A helical minibinder against an archaeal PaREP1/PaREP8 family protein

The surface that this binder covers is built from helices, with exposed aromatic and aliphatic side chains lying among charged ones. It belongs to an archaeal PaREP1/PaREP8 family protein from unclassified Candidatus Bathyarchaeota, and the sequence shown may be one domain of that protein. The structures and binding outcomes that follow are all computed predictions, with no experimental measurements behind them.

Target sequence: MKRENILENITSAINYLEESMKALVEKNQKEVIRSVWRASADLEHALFLFSLMHQDENPSASWKLSPSAKQFEVGPTLVEAQDLLKEAKDSFEAQNFHEAHKKAWMARGYLLRVHDFFEKMWRKEGKTSS

Starting binder, 75 residues: SNEEYREFIEKMEQFLEYVEEEYPDLIEESPKLKKAIKKFKKALEKLEEAVDDEEDDDVLFDRQHNVMFALLKIF

Folding the sequences together gives this model.
């Protein structure tokens, strides 16, 4: 049950990231971040379930994102996160659960960069809370 | 679409239930985690209230933003 939910959540996150990229092309900023939020919610769920499989593993200490050699761009970052989730799905289906967890965790890192971008943007606009 | 917000709320409530059921000792031992979960719960309640009250999309967007901000701090 819980392992089946991991794959379901990863797949749903991949689909929401596809929706976010479509929204980006359409320049619908609100829909970009709403789709990213839904993808991130699915991913947090999947990562929590992974943590239940690997009770003593600390993913943040040993799993590093690829170096960013260029300036941050939302589109390429979303593509990278989605590609990592596709790799995580493939690894999971091959029962390589450690690699699947690592890839999903790395995808989270890229999505956090997207979240930071929007947080900074909203701070400049002065409307980030009630 | 209020249906999409309700689906998101249900997803977040399920996540919260799993965390509290699987990690009760860790939550008790970690003031940071306990505080993060409390903030997440409060943000989620405010989103659900806004959906129930049929608030404008700008309000719902802001409440969802607060939920996600709190969620991403749990880890």
């Amino acid at each position: 049950m819980k392992r089946e939910n991991i794959l379901e959540n990863i797949t749903s996150a991949i689909n929401y990231l596809e929706e976010s990229m479509k929204a980006l092309v359409e320049k619908n900023q609100k829909e970009v971040i709403r789709s990213v939020w839904r993808a991130s919610a699915d991913l947090e769920h999947a990562l929590f379930l992974f943590s239940l499989m690997h009770q003593d593993e600390n993913p943040s200490a040993s799993w590093k994102l690829s170096p960013s050699a260029k300036q941050f761009e939302v589109g390429p970052t979303l593509v990278e996160a989605q590609d990592l989730l596709k790799e995580a799905k493939d690894s999971f289906e091959a029962q390589n659960f450690h690699e699947a967890h690592k890839k999903a965790w790395m995808a989270r890192g890229y999505l956090l960069r997207v979240h930071d971008f929007f947080e900074k943007m909203w701070r400049k606009e002065g409307k980030t809370s009630s | 679409s209020n249906e999409e917000y309700r689906e998101f709320i249900e997803k977040m409530e399920q996540f919260l239930e799993y965390v509290e059921e699987e990690y009760p000792d860790l939550i008790e031992e970690s003031p940071k985690l306990k505080k993060a979960i409390k903030k997440f719960k409060k943000a989620l309640e405010k989103l659900e209230e806004a959906v129930d009250d049929e608030e404008d999309d700008d309000v719902l967007f802001d409440r969802q933003h607060n939920v996600m901000f709190a969620l991403l701090k749990i880890f």

The binder's first helix runs along the target from Arg34 and Arg38, past Ala41, Asp42 and His45, to Phe48 and Leu52. Its fourth helix crosses the target's Lys30, Trp37 and Glu44 and reaches Leu112, His115, Glu119 and Trp122. Each trial makes one mutation in the binder and compares the result with the incumbent, the best design so far.

The first trial is Tyr5Phe, and this form is predicted to perform far worse than the incumbent. Tyr5, in the first helix, forms a hydrogen bond with the target's Arg34. Phenylalanine keeps the ring but lacks the hydroxyl, and no reliable bound arrangement emerges. The hydroxyl may help to position the helix, though there are no new contacts to test that reading.

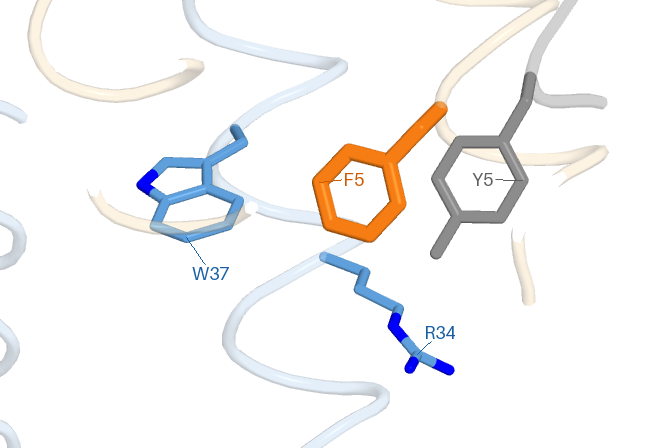
Tyr5Phe beside the target's Arg34 and Trp37, with the old side chain in gray, the new one in orange and target residues in blue. Throughout, dashed lines are the polar contacts of just the one model drawn; the discussion ignores those that don't recur across predictions.

The predicted effect of Met68Ser, in the fourth helix, is detrimental. Methionine lies against the target's Trp37 and Ser40, whereas serine reaches only Trp37. Other contacts shift too, including the loss of a backbone hydrogen bond between binder Leu72 and target Arg108. Serine is probably too short to fill the space.

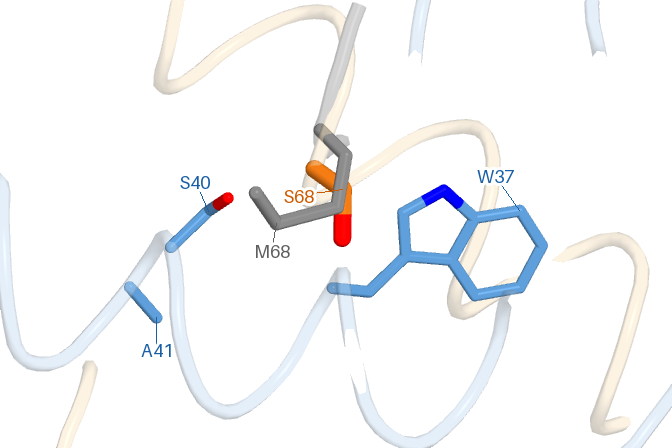
Met68Ser with the target's Trp37, Ser40 and Ala41.

The binder is next changed by Lys11Pro, and severe impairment is predicted. Lys11 rests against the target's Asp42 and forms a salt bridge with it. Proline makes no lasting contact, and binder Met68 also leaves target Ser40. Proline removes both the charge and a backbone hydrogen-bond donor of the first helix, so either loss could be responsible.

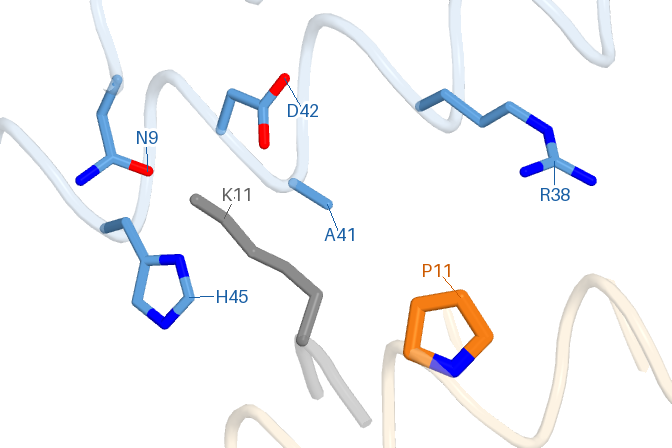
Lys11Pro with the target's Arg38, Asp42 and His45.

Once Phe61Tyr is made, the modelled interaction is badly undermined. Phe61, in the fourth helix, sits among the target's Lys30, Ile33, Arg34, Trp37 and Trp122. With tyrosine the complex cannot be placed with confidence. A plausible inference is that this close-fitting, largely nonpolar site has neither room nor a partner for a hydroxyl.

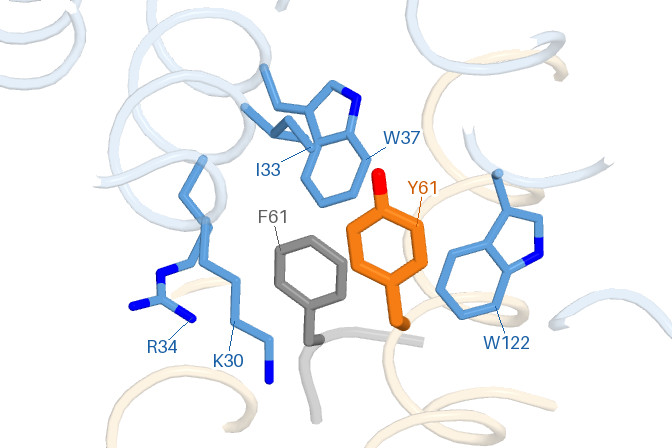
Phe61Tyr among the target's Lys30, Ile33, Arg34, Trp37 and Trp122.

Provided Tyr18Asp is present, the binder's hold is predicted to tighten. The tyrosine, in the first helix, lies across the target's His45, Phe48 and Leu49. Aspartate gives up that packing for a hydrogen bond to His45. Meanwhile binder Lys11 gains a hydrogen bond to target Ser12 and loses its packing, but not its salt bridge, with Asp42, and the Leu72 backbone bond to target Arg108 lapses. A short polar partner seems to suit the histidine better than a bulky ring does. This design becomes the incumbent.

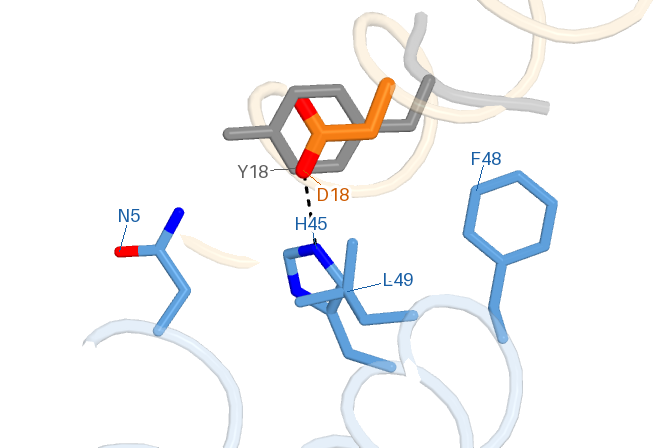
Tyr18Asp with the target's His45, Phe48 and Leu49.

The Met68Asn form is predicted to perform on a par with the incumbent, in which methionine touches the target's Trp37, Ser40 and Ala41. Asparagine contacts only Trp37 but adds a hydrogen bond to it, while binder Phe8 settles against target Arg38 and Ala41. These gains may offset the lost bulk in a way that serine's contacts do not. Methionine stays.

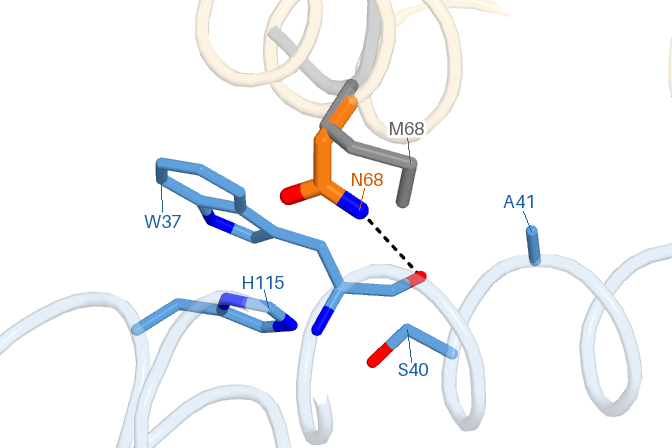
Met68Asn with the target's Trp37, Ser40, Ala41 and His115.

The computed effect of Lys11Arg is neutral. Arginine keeps the salt bridge to the target's Asp42, adds one to the target's Glu8, and hydrogen-bonds to its Asn9 instead of its Ser12. Either long, positive side chain appears to serve beside Asp42, and the extra ion pair brings no evident gain. Lysine is retained.

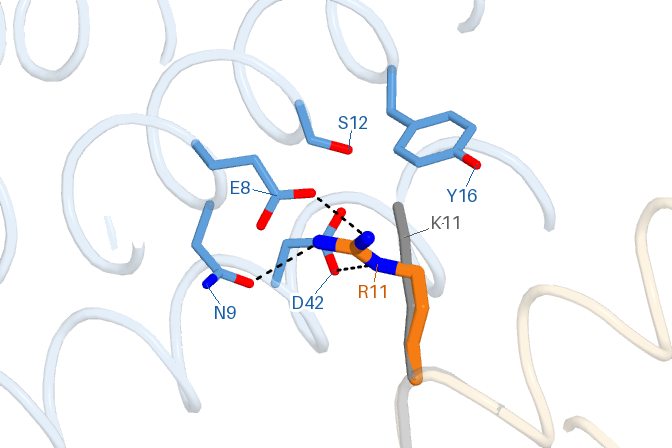
Lys11Arg with the target's Glu8, Asn9, Ser12 and Asp42.

When the binder is changed by Phe15Thr, the prediction is impairment. Phe15, in the first helix, spans the target's Glu44, His45 and Phe48. Threonine touches and hydrogen-bonds to His45 alone, and binder Lys11 shifts from target Ser12 toward Asn9 and His45. The new polar contacts apparently cannot replace a ring that reaches Phe48.

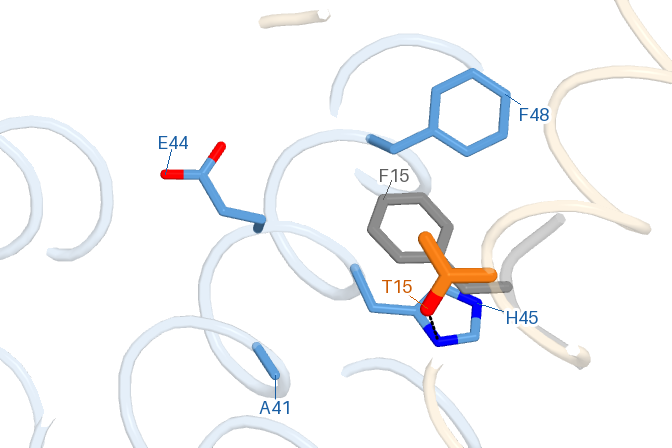
Phe15Thr with the target's Glu44, His45 and Phe48.

Once Met12Gln is made, the predicted interaction is weakened. Methionine covers the target's Ala41, which glutamine only grazes. Further along the same helix, Phe15 loses target Glu44, Asp18 loses its bond to target His45, and Glu22 leaves target Phe48. The cost may lie in this wider loosening as much as at Ala41.

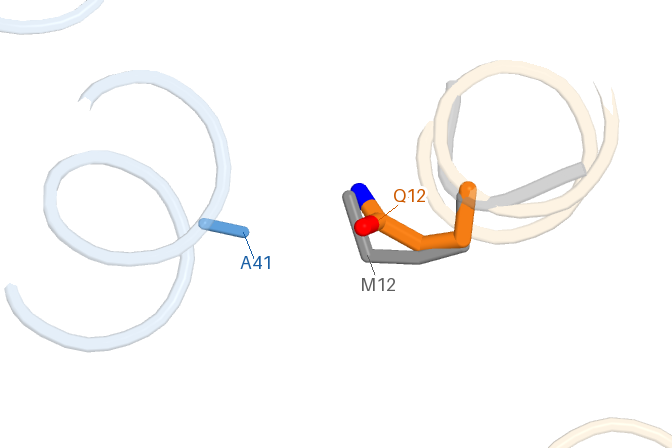
Met12Gln beside the target's Ala41.

With Phe61Pro present, the binder's hold is expected to loosen greatly. In the incumbent the ring contacts the target's Lys30, Ile33, Trp37 and Trp122, and proline retains only Trp122. Binder His65 loses both Trp122 and its hydrogen bond to target Glu119, and binder Leu71 leaves target Ala41. Proline probably empties the site and disturbs the fourth helix as well.

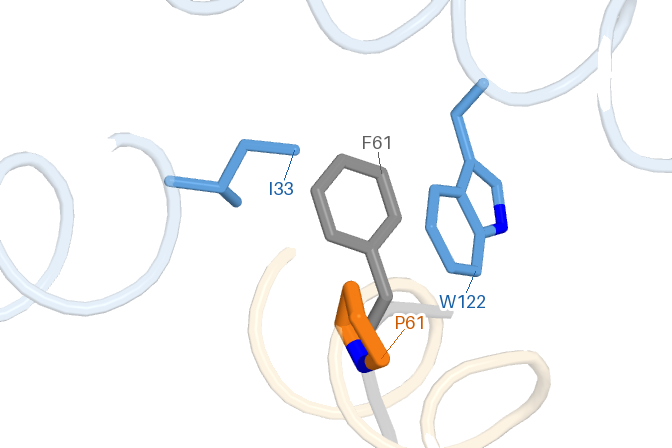
Phe61Pro with the target's Ile33 and Trp122, the old binder laid onto the new pose.

Against the target, the Phe8Glu form is predicted to do worse than the incumbent. Phe8, in the first helix, only brushes the target's Arg38 and Ala41. Glutamate lies against Arg38 but brings its negative charge close to the target's Asp42. Repulsion is a likely cause, and the ring may also have supported the binder's own fold.

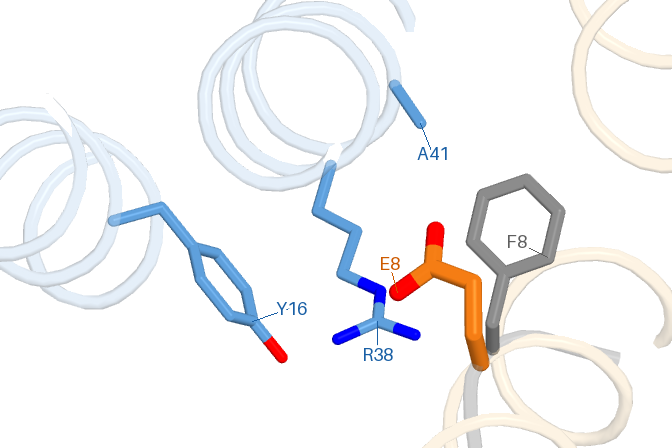
Phe8Glu with the target's Tyr16, Arg38 and Ala41.

The predicted effect of Phe15Tyr is favorable. Tyrosine keeps the ring against the target's His45 and Phe48, though it no longer rests on Glu44. Set beside the threonine result, this suggests that the position needs an aromatic ring. No new hydrogen bond appears, so the contacts do not explain the gain. The design, now Tyr18Asp+Phe15Tyr, becomes the incumbent.

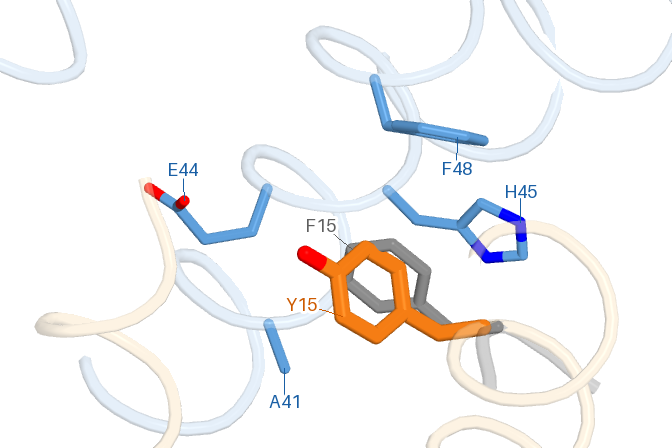
Phe15Tyr with the target's Ala41, Glu44, His45 and Phe48.

The binder is then changed by Asp57Glu, with no net effect predicted. Aspartate, in the fourth helix, pairs with the target's Lys30 and Arg34, and glutamate pairs only with Arg34. Binder Glu4 also loses its salt bridge to target Arg38. These ion pairs seem individually dispensable, perhaps because binder Asp58 still meets Lys30. Aspartate stays.

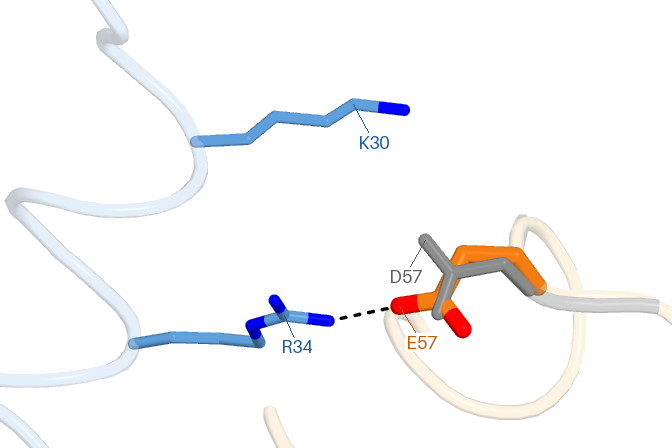
Asp57Glu with the target's Lys30 and Arg34.

Once Glu22Leu is made, the modelled interaction is preserved as in the incumbent. Glutamate, late in the first helix, rests on the target's Phe48 and Leu52. Leucine does the same and also touches the target's Lys2. The carbon portion of either side chain evidently suffices, and the mutation is not adopted.

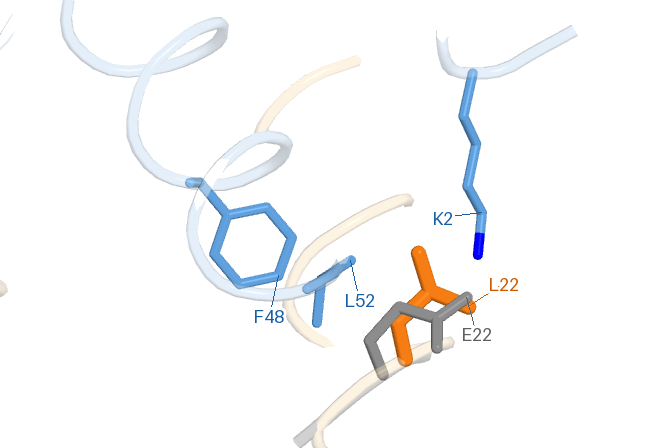
Glu22Leu with the target's Lys2, Phe48 and Leu52.

Provided Glu45Lys is present, the binder's grip is predicted to stay about the same. This residue lies in the binder's third helix, and neither side chain makes a sustained contact with the target, which probably explains why reversing the charge matters little. Glutamate remains.

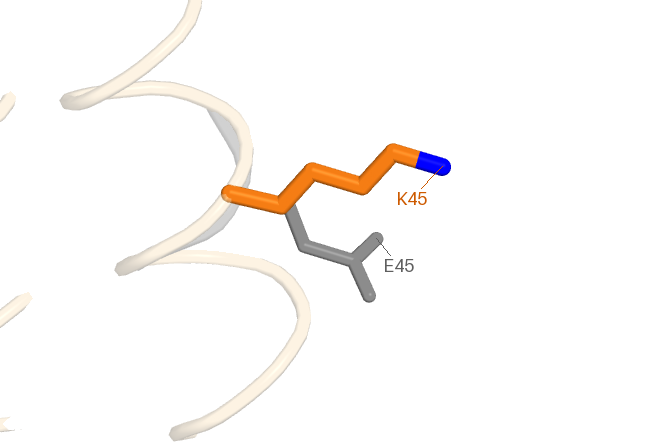
Glu45Lys, with no target residue close enough to be drawn.

Tried again, now alongside Tyr15, the Met12Gln form is predicted to perform on a par with the incumbent. Glutamine again makes only glancing contact with the target's Ala41, but the earlier losses along the helix do not recur, and binder Tyr15 gains contact with target Glu44. Tyrosine may steady the helix enough to absorb the mutation, so its cost appears to depend on its neighbors. Methionine is kept.

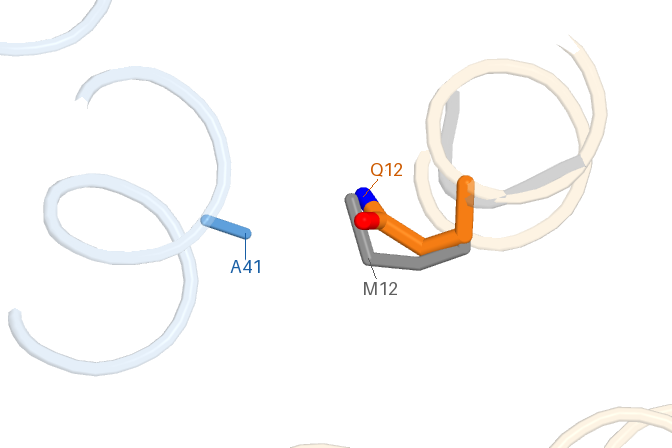
Met12Gln beside the target's Ala41.

The computed effect of Phe69Lys, in the fourth helix, is neutral. Both side chains only skim the target's Glu119, and lysine forms no salt bridge with it. An opposite charge nearby seems to offer little unless the groups actually pair. Phenylalanine stays.

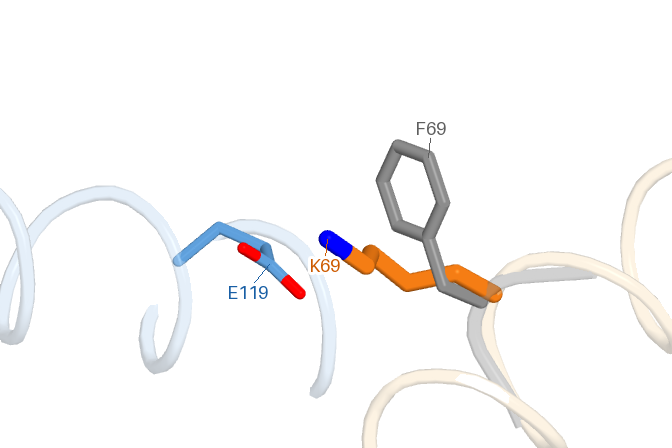
Phe69Lys beside the target's Glu119.

When the binder is changed by Gln14Asn, no net effect is predicted. Glutamine, in the first helix, lies against the target's His45, which the shorter asparagine scarcely reaches. The backbone bond from binder Leu72 to target Arg108 returns. Either the changes cancel or neither matters much, and the incumbent stands.

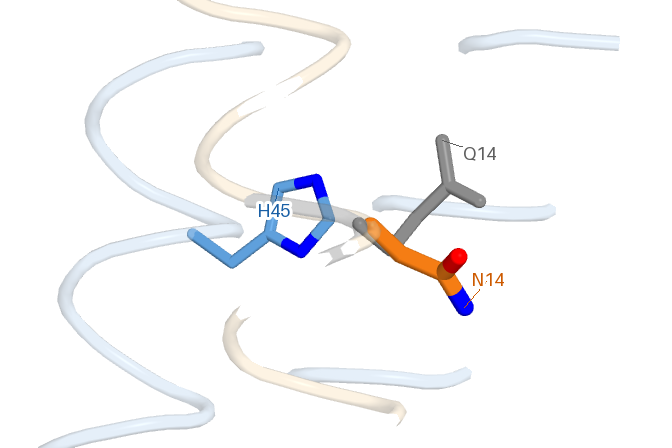
Gln14Asn beside the target's His45.

The best design overall is Tyr18Asp+Phe15Tyr. It is predicted to bind far better than the starting binder, and its interface is modelled with confidence.

Final binder: SNEEYREFIEKMEQYLEDVEEEYPDLIEESPKLKKAIKKFKKALEKLEEAVDDEEDDDVLFDRQHNVMFALLKIF

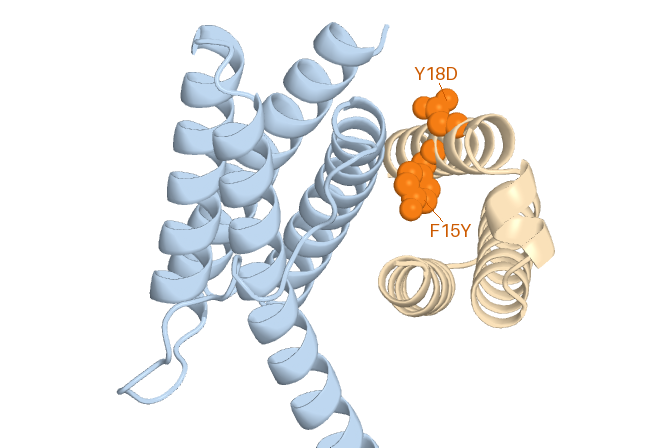
The whole final complex, with the target in pale blue, the binder in pale orange and the side chains that differ from the start as orange spheres.

For this target, the predictions favor phenylalanine at binder position 61, among the target's Ile33, Trp37 and Trp122, and tyrosine at position 5, bonded to its Arg34. Around the target's His45 and Phe48 they favor an aromatic ring at position 15, preferably tyrosine, and a short hydrogen-bonding aspartate at 18. Position 11 suits lysine or arginine opposite the target's Asp42. Position 68 suits methionine against the target's Trp37, or asparagine bonded to it, and methionine is the safer choice at 12, over its Ala41. Binder Tyr23, His65, Leu71 and Leu72 also contribute contacts but are untested, while positions 14, 22, 45, 57 and 69 tolerate the substitutions tried.

The predictions disfavor proline at binder positions 11 and 61, small side chains at 15 and 68, and an acid at 8 near the target's Asp42. They also call for judging each hydroxyl by its site, since one is favored at positions 5 and 15 and strongly disfavored at 61.